User: The target is a bacterial DUF7661 domain-containing protein, possibly just one domain of it: MQKNLKFNAFGRIMLVERVQERWIVFWAGNEGKKRLAEDIILPSDLHEDEIAKFLTDILHEEATPERDEVVRI
The starting binder is a nanobody: QVQLVESGGGLVQTGDSLRLSCAASGRTFPYFPSGWFRQAPGKERELVAAISRTGDKTYYADFAKGRFTISRDNAKNMLYLRMSSLKPEDTAVYYCAALDSFEARKRSSEANYWGQGTQVTVSS

Folding the sequences together gives this model.
């Protein structure tokens, strides 16, 4: 069973999928396409409610005063 | 990106105690379970101890039970291994690792990040 989560990462869309007990992270592209976020590794025991905070921390340099966190959508 | 640097190794005598430290960099280290592994010459790398990301669960290999204590301080991005009653058989390079999950306690591809290692040598 696959689970698909979507996040707004400082204006960019990220997709996070649960595949065979691992979290796989993608950047959303045009026309439903997606591209693996090769630099982002989530521990497989991370709870889905913690993913937004994890992504906020790993992408910290992209934060602005107006957008200071990655948000699940 | 997590980088791990071990310290605290050295030459000690049988029966001595030694404390190993692992300094982690990167904001995401506290999200990973962590562990200590060791590798003696000619042997495969083996788990010594593991700790959950919050520190509420620990696991020890049979040879480590009662002698070694793993702990972490997420505020300082540190992982520790206190070793007591050291034996010549404990001689090895000790590695800090950030693990994919706490359940990944075997030496395997399940570690996401590794340190470069610190040598511990126990003389008789």
């Amino acid at each position: 069973m696959q689970k698909n989560l979507k996040f707004n990462a400082f204006g960019r869309i990220m997709l996070v999928e649960r595949v065979q007990e691992r979290w796989i992270v993608f950047w959303a592209g045009n026309e439903g396409k997606k591209r693996l976020a090769e630099d982002i590794i989530l521990p497989s025991d991370l709870h889905e409610d913690e993913i937004a905070k994890f992504l906020t921390d790993i992408l910290h340099e992209e934060a602005t005063p107006e957008r200071d966190e990655v948000v699940r959508i | 990106q997590v980088q791990l640097v071990e310290s605290g190794g050295g030459l000690v005598q049988t029966g001595d105690s030694l404390r190993l430290s692992c300094a982690a960099s990167g904001r995401t280290f506290p999200y990973f379970p962590s562990g200590w592994f060791r590798q003696a010459p000619g042997k495969e790398r083996e788990l010594v101890a593991a700790i959950s990301r919050t520190g509420d669960k620990t696991y020890y290999a049979d040879f480590a039970k009662g002698r070694f204590t793993i702990s972490r301080d997420n505020a300082k991005n540190m992982l520790y291994l206190r070793m007591s009653s050291l034996k010549p058989e404990d001689t090895a390079v000790y590695y800090c690792a950030a693990l994919d999950s706490f359940e990944a306690r075997k030496r395997s591809s399940e570690a996401n990040y590794w340190g470069q290692g610190t040598q511990v040598t126990v003389s008789s």
Where do they meet?

Advisor: The site spans the target's Asp39 to His47 loop, helical residues from Glu50 to His60, and Arg22 on a strand. The binder's CDR1 lies against the helical part, its CDR2 Arg53 pairs with target Glu50, and its CDR3 reaches the loop and Arg22. Numbering is sequential along each chain, not by an antibody scheme. All structures and effects here come from computational prediction, not measurement.

User: Is L99A expected to increase affinity?

Advisor: No, a decrease is expected, so the starting design stays. Leu99 in CDR3 only grazes target Pro43, and alanine makes no lasting contact. Binder Tyr31 gains a hydrogen bond to target Lys53, but binder Asn112 leaves target Ile41, so the leucine may help position CDR3 in this design.

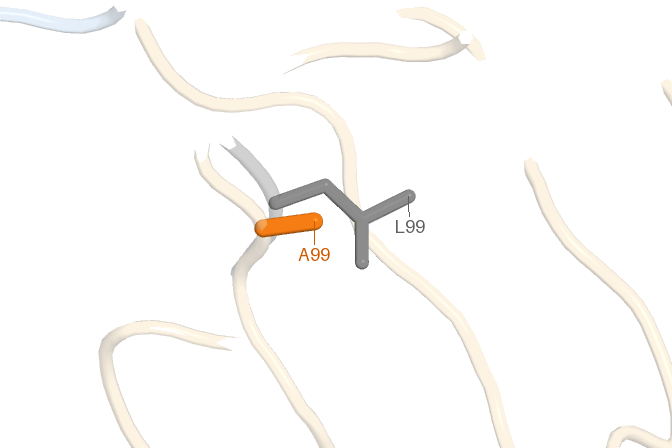
L99A, with the old side chain gray and the new one orange; target residues, otherwise blue, are too distant to appear. In every panel, a dashed line is a polar contact in that particular model; the text goes by what most predictions agree on, which may be fewer bonds.

User: Give me a call on R53Y: keep, cut, or indifferent?

Advisor: Keep; predicted binding improves, making this the best design so far. Arginine forms a salt bridge with target Glu50. Tyrosine instead rests against Asp45, Leu46 and Glu50, hydrogen-bonding to Glu50 and the His47 backbone. A ring with a polar tip plausibly suits this partly greasy, partly polar patch. Binder Pro33 also gains contact with target Asp45, while binder Ser101 and Asn112 loosen their hold.

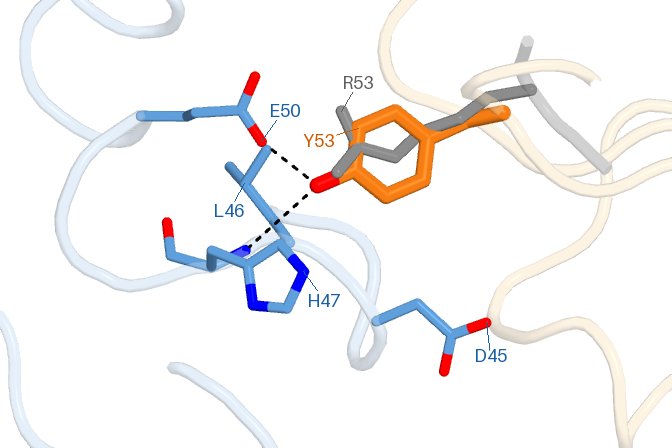
R53Y beside target Asp45, Leu46, His47 and Glu50.

User: Good or bad for binding: D56G+L99N+D100A?

Advisor: Very bad, by prediction, and the binder can no longer be placed reliably. Binder Asp100 normally forms a salt bridge with target Arg22 and hydrogen bonds with Ser44, whereas binder Asp56 and Leu99 make little or no contact. Losing the Asp100 carboxylate is a likely cause, but this design does not isolate it.

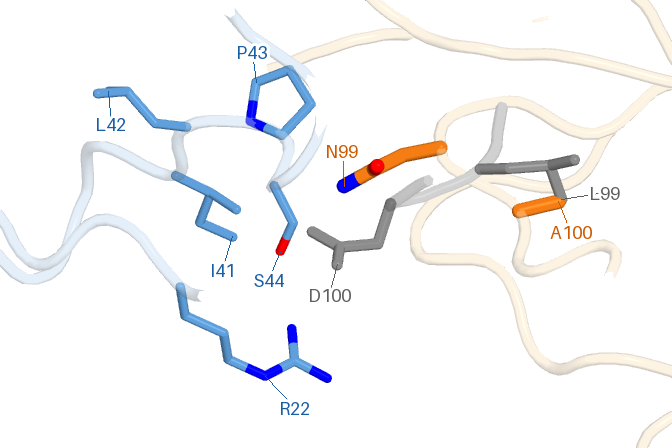
D100A and L99N laid onto the earlier pose, near target Arg22, Pro43 and Ser44.

User: Is Y31K+Y53D+L99K an upgrade over the best design so far?

Advisor: No, it's a large predicted downgrade, with no dependable binding arrangement. It removes the Tyr31 ring, which lies across target Leu46, Lys53, Phe54 and Asp57, along with the Tyr53 ring. Aspartate at binder position 53 might also repel target Asp45 and Glu50. The effects cannot be separated.

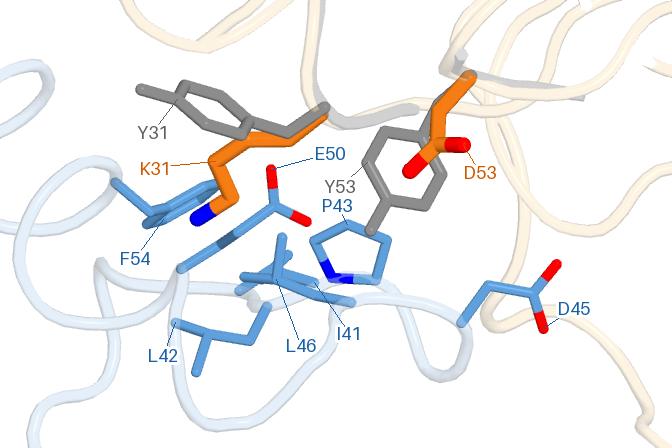
Y31K and Y53D laid onto the earlier pose, near target Asp45, Leu46, Glu50 and Phe54.

User: Is binding lost with P33L?

Advisor: Yes, predicted binding declines sharply. Pro33 in CDR1 sits against target Asp45, and with leucine the binder's placement becomes uncertain. Proline's rigid ring may shape the loop carrying Tyr31 and Phe32, or leucine may simply be too bulky.

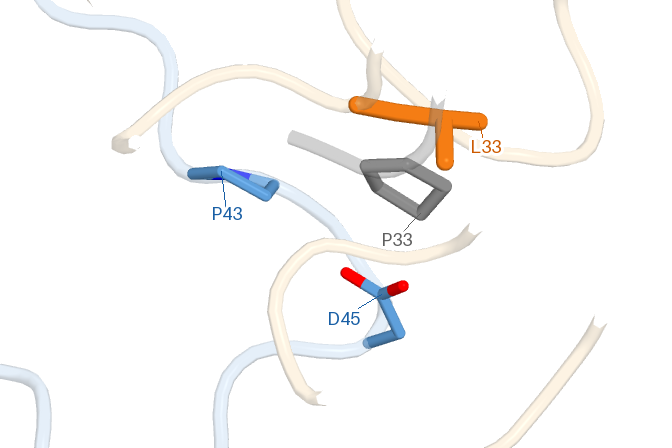
P33L beside target Pro43 and Asp45.

User: Is Y31K+F32M+P33A expected to increase affinity?

Advisor: No, a large decrease is expected, and no convincing complex emerges. This replaces a continuous CDR1 surface, including Phe32, which nestles against target Pro43 and Phe54. Flexible lysine and methionine probably substitute poorly for flat rings, and alanine lacks proline's stiffness, but no single substitution can be blamed.

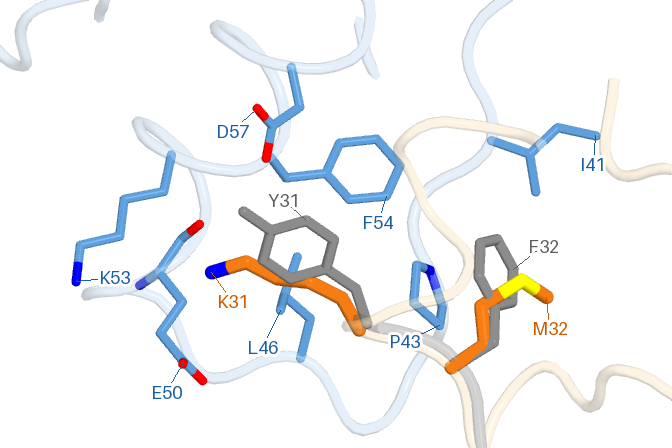
Y31K and F32M laid onto the earlier pose, near target Pro43, Lys53, Phe54 and Asp57.

User: Keep, cut, or indifferent on D100S?

Advisor: Cut; predicted binding worsens. Serine keeps the backbone-to-backbone hydrogen bond with target Ser44 but loses the other Ser44 contacts and the Arg22 salt bridge. Binder Tyr53 also loses its bond to the target's His47 backbone. A neutral hydroxyl apparently cannot stand in for the charged carboxylate.

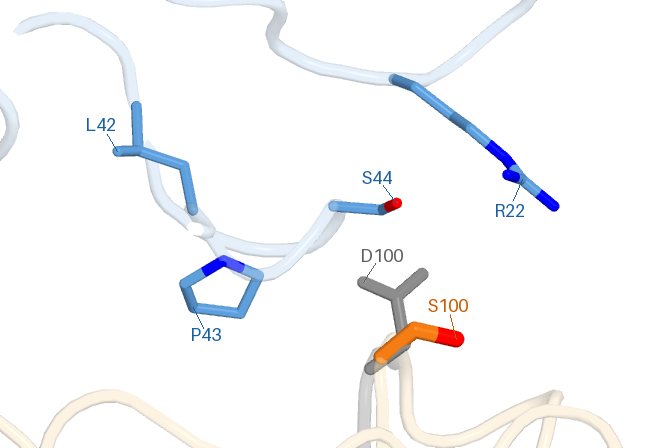
D100S beside target Arg22, Leu42, Pro43 and Ser44.

User: Good or bad for binding: Y53N?

Advisor: Neither; predicted binding is about level, and Tyr53 stays. Asparagine holds none of tyrosine's contacts, and binder Pro33 leaves target Asp45. Meanwhile, binder Gln1 meets target Ile58 and binder Ser101 returns to Asp45. Those gains might compensate, though the contacts do not clearly explain the tie.

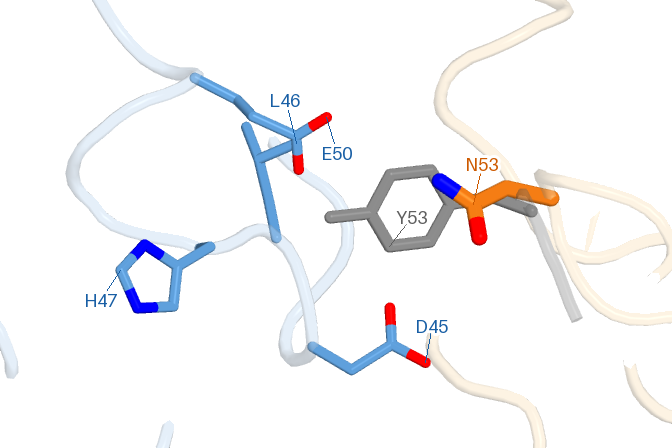
Y53N beside target Asp45, Leu46, His47 and Glu50.

User: Is N112Y an upgrade over the best design so far?

Advisor: Yes, it's a predicted upgrade, carried forward with R53Y. Asn112 in CDR3 only brushes target Ile41, whereas tyrosine settles against it and hydrogen-bonds to target Arg22. The larger ring probably covers the hydrophobic isoleucine better while bringing a hydroxyl within reach of the arginine.

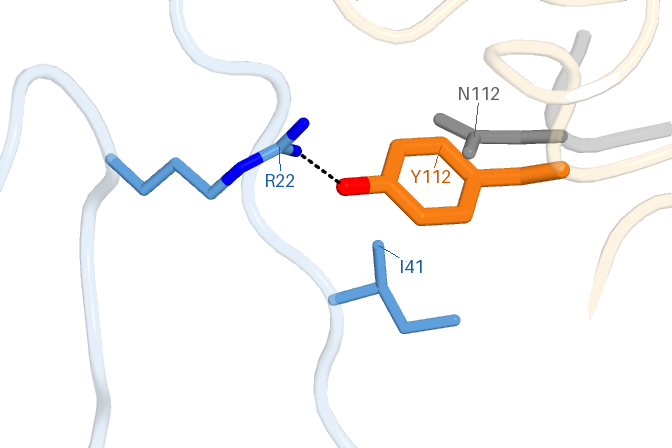
N112Y beside target Arg22 and Ile41.

User: Is binding lost with K57S?

Advisor: No, it's predicted to be preserved. Neither lysine nor serine at this CDR2 position keeps in touch with the target, which fits the flat result. The binder retains Lys57.

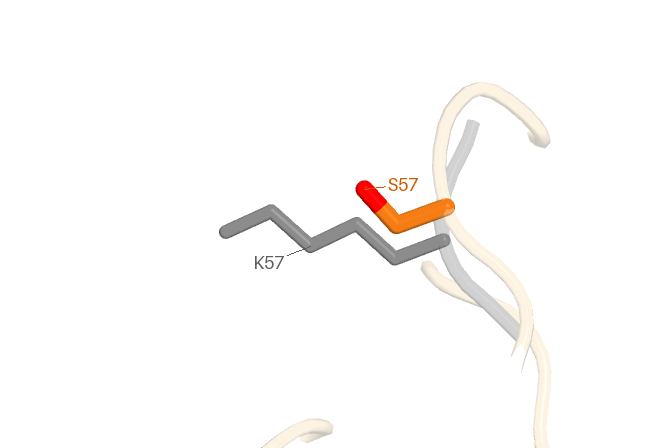
K57S, with no target residue near enough to draw.

User: Is S108G expected to increase affinity?

Advisor: No, little change is expected, so Ser108 stays. Neither residue at this CDR3 position engages the target. A salt bridge between binder Glu110 and target Arg22 disappears without evident cost, suggesting that it contributes little.

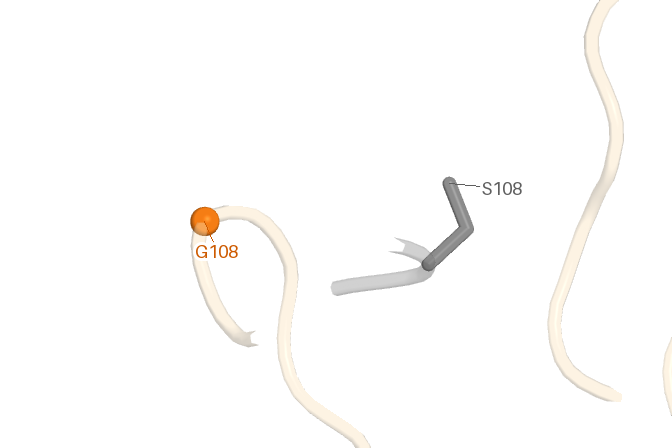
S108G, with the old binder laid onto the new pose and no target residue in range.

User: What is the call on L99A+R105L+S109E: keep, cut, or indifferent?

Advisor: Keep; predicted binding improves, and all three join the best design so far. In CDR3, position 99 skims target Pro43 before and after, while 105 and 109 have no stable contact. Binder Thr28 gains contact with target Asp57, and binder Glu110 loses its bridge to target Arg22. These shifts do not readily explain the gain. L99A alone is unfavorable in the starting design, so its effect may depend on context or be outweighed here.

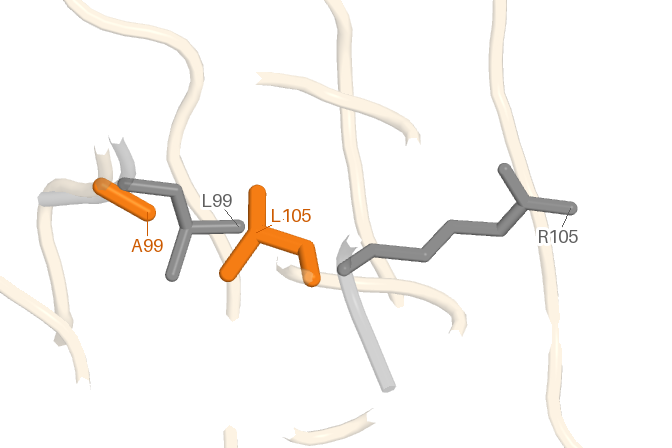
L99A and R105L, with no target residue close enough to show.

User: Good or bad for binding: S101R?

Advisor: Bad, with a large predicted loss. Ser101 in CDR3 makes only glancing contact with target Asp45. Although that acid looks like a partner for arginine, the long side chain ends up near target Arg22. Repulsion between the positive charges is the likely problem.

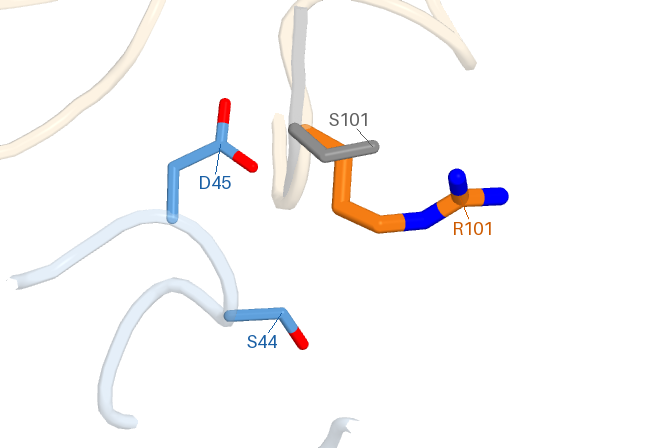
S101R beside target Ser44 and Asp45.

User: Is Y31W+F32P+D100Y an upgrade over the best design so far?

Advisor: No, it's a steep predicted downgrade, leaving the binding geometry unresolved. Tryptophan lacks the hydroxyl that Tyr31 offers target Asp57, proline takes the aromatic ring away from target Pro43 and Phe54, and tyrosine cannot form a salt bridge with target Arg22. Any or all could be responsible.

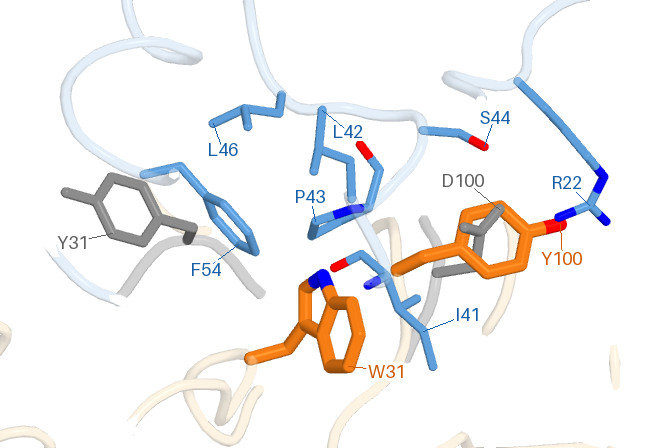
D100Y and Y31W laid onto the earlier pose, near target Arg22, Ser44, Leu46 and Phe54.

User: Is binding lost with F32L?

Advisor: Yes, predicted binding falls heavily, and no trustworthy placement remains. Leucine is still hydrophobic, so greasiness alone seems insufficient. The surface formed by target Pro43 and Phe54 probably needs the size and flat face of phenylalanine.

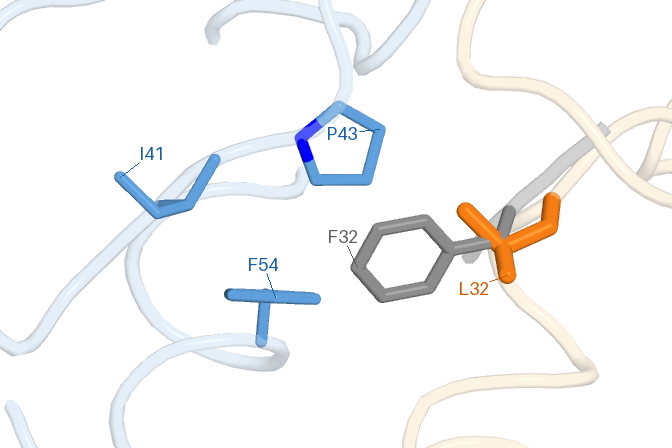
F32L beside target Ile41, Pro43 and Phe54.

User: Is Y53S expected to increase affinity?

Advisor: No, a decrease is expected, so Tyr53 stays. Serine gives up the contacts with target Asp45, Leu46, His47 and Glu50. Binder Pro33 also leaves Asp45, though binder Phe32 picks up target Ile41. Asparagine sheds the same contacts without penalty in an earlier design, so losing the ring cannot be the whole explanation.

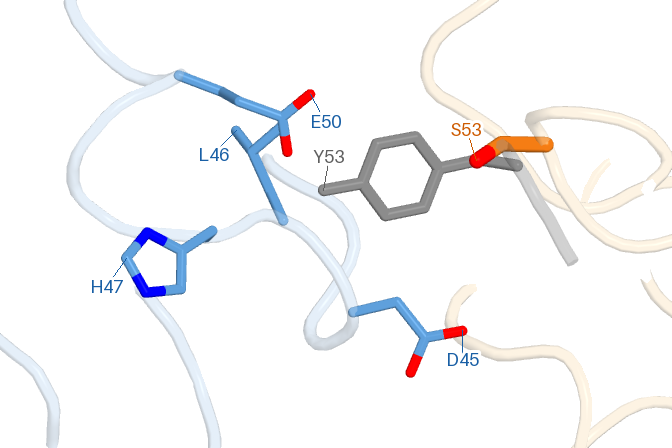
Y53S beside target Asp45, Leu46, His47 and Glu50.

User: Which design is best overall?

Advisor: The one carrying R53Y+L99A+R105L+S109E+N112Y, which is predicted to bind far better than the start and has a confidently modelled interface. Its sequence is: QVQLVESGGGLVQTGDSLRLSCAASGRTFPYFPSGWFRQAPGKERELVAAISYTGDKTYYADFAKGRFTISRDNAKNMLYLRMSSLKPEDTAVYYCAAADSFEALKRSEEAYYWGQGTQVTVSS

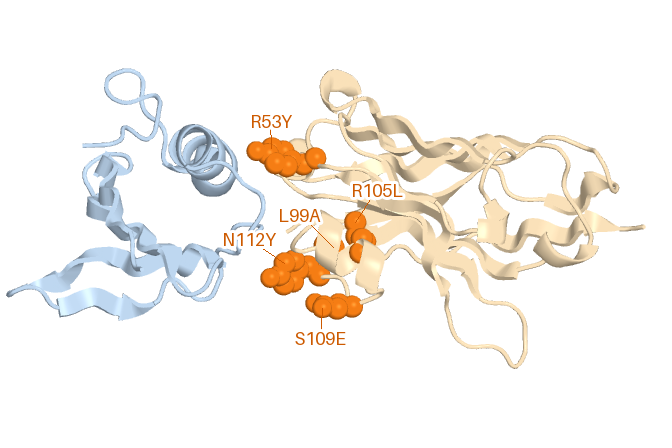
The final complex, with the target pale blue, the binder pale orange and side chains that differ from the start as orange spheres.

User: What does this target want from a binder?

Advisor: The predictions favor an aromatic CDR1 against the surface around target Phe54. Binder Phe32 and Pro33 each tolerate leucine poorly. Binder Tyr31 makes broad contact and hydrogen-bonds to target Asp57, though it is never changed alone, and binder Arg27 and Thr28 extend the interface toward target Ile58 and His60.

In CDR3, they favor aspartate at 100 for target Arg22 and Ser44, and tyrosine at 112 over target Ile41, a contact that persists in the final design while its Arg22 hydrogen bond does not. In CDR2, tyrosine at 53 beats arginine and serine, although asparagine ties with it. Binder Ala99, Leu105 and Glu109 are supported only as a set.

The predictions argue against stripping the CDR1 rings, removing the negative charge at binder position 100, or placing arginine at 101, close to the target's Arg22.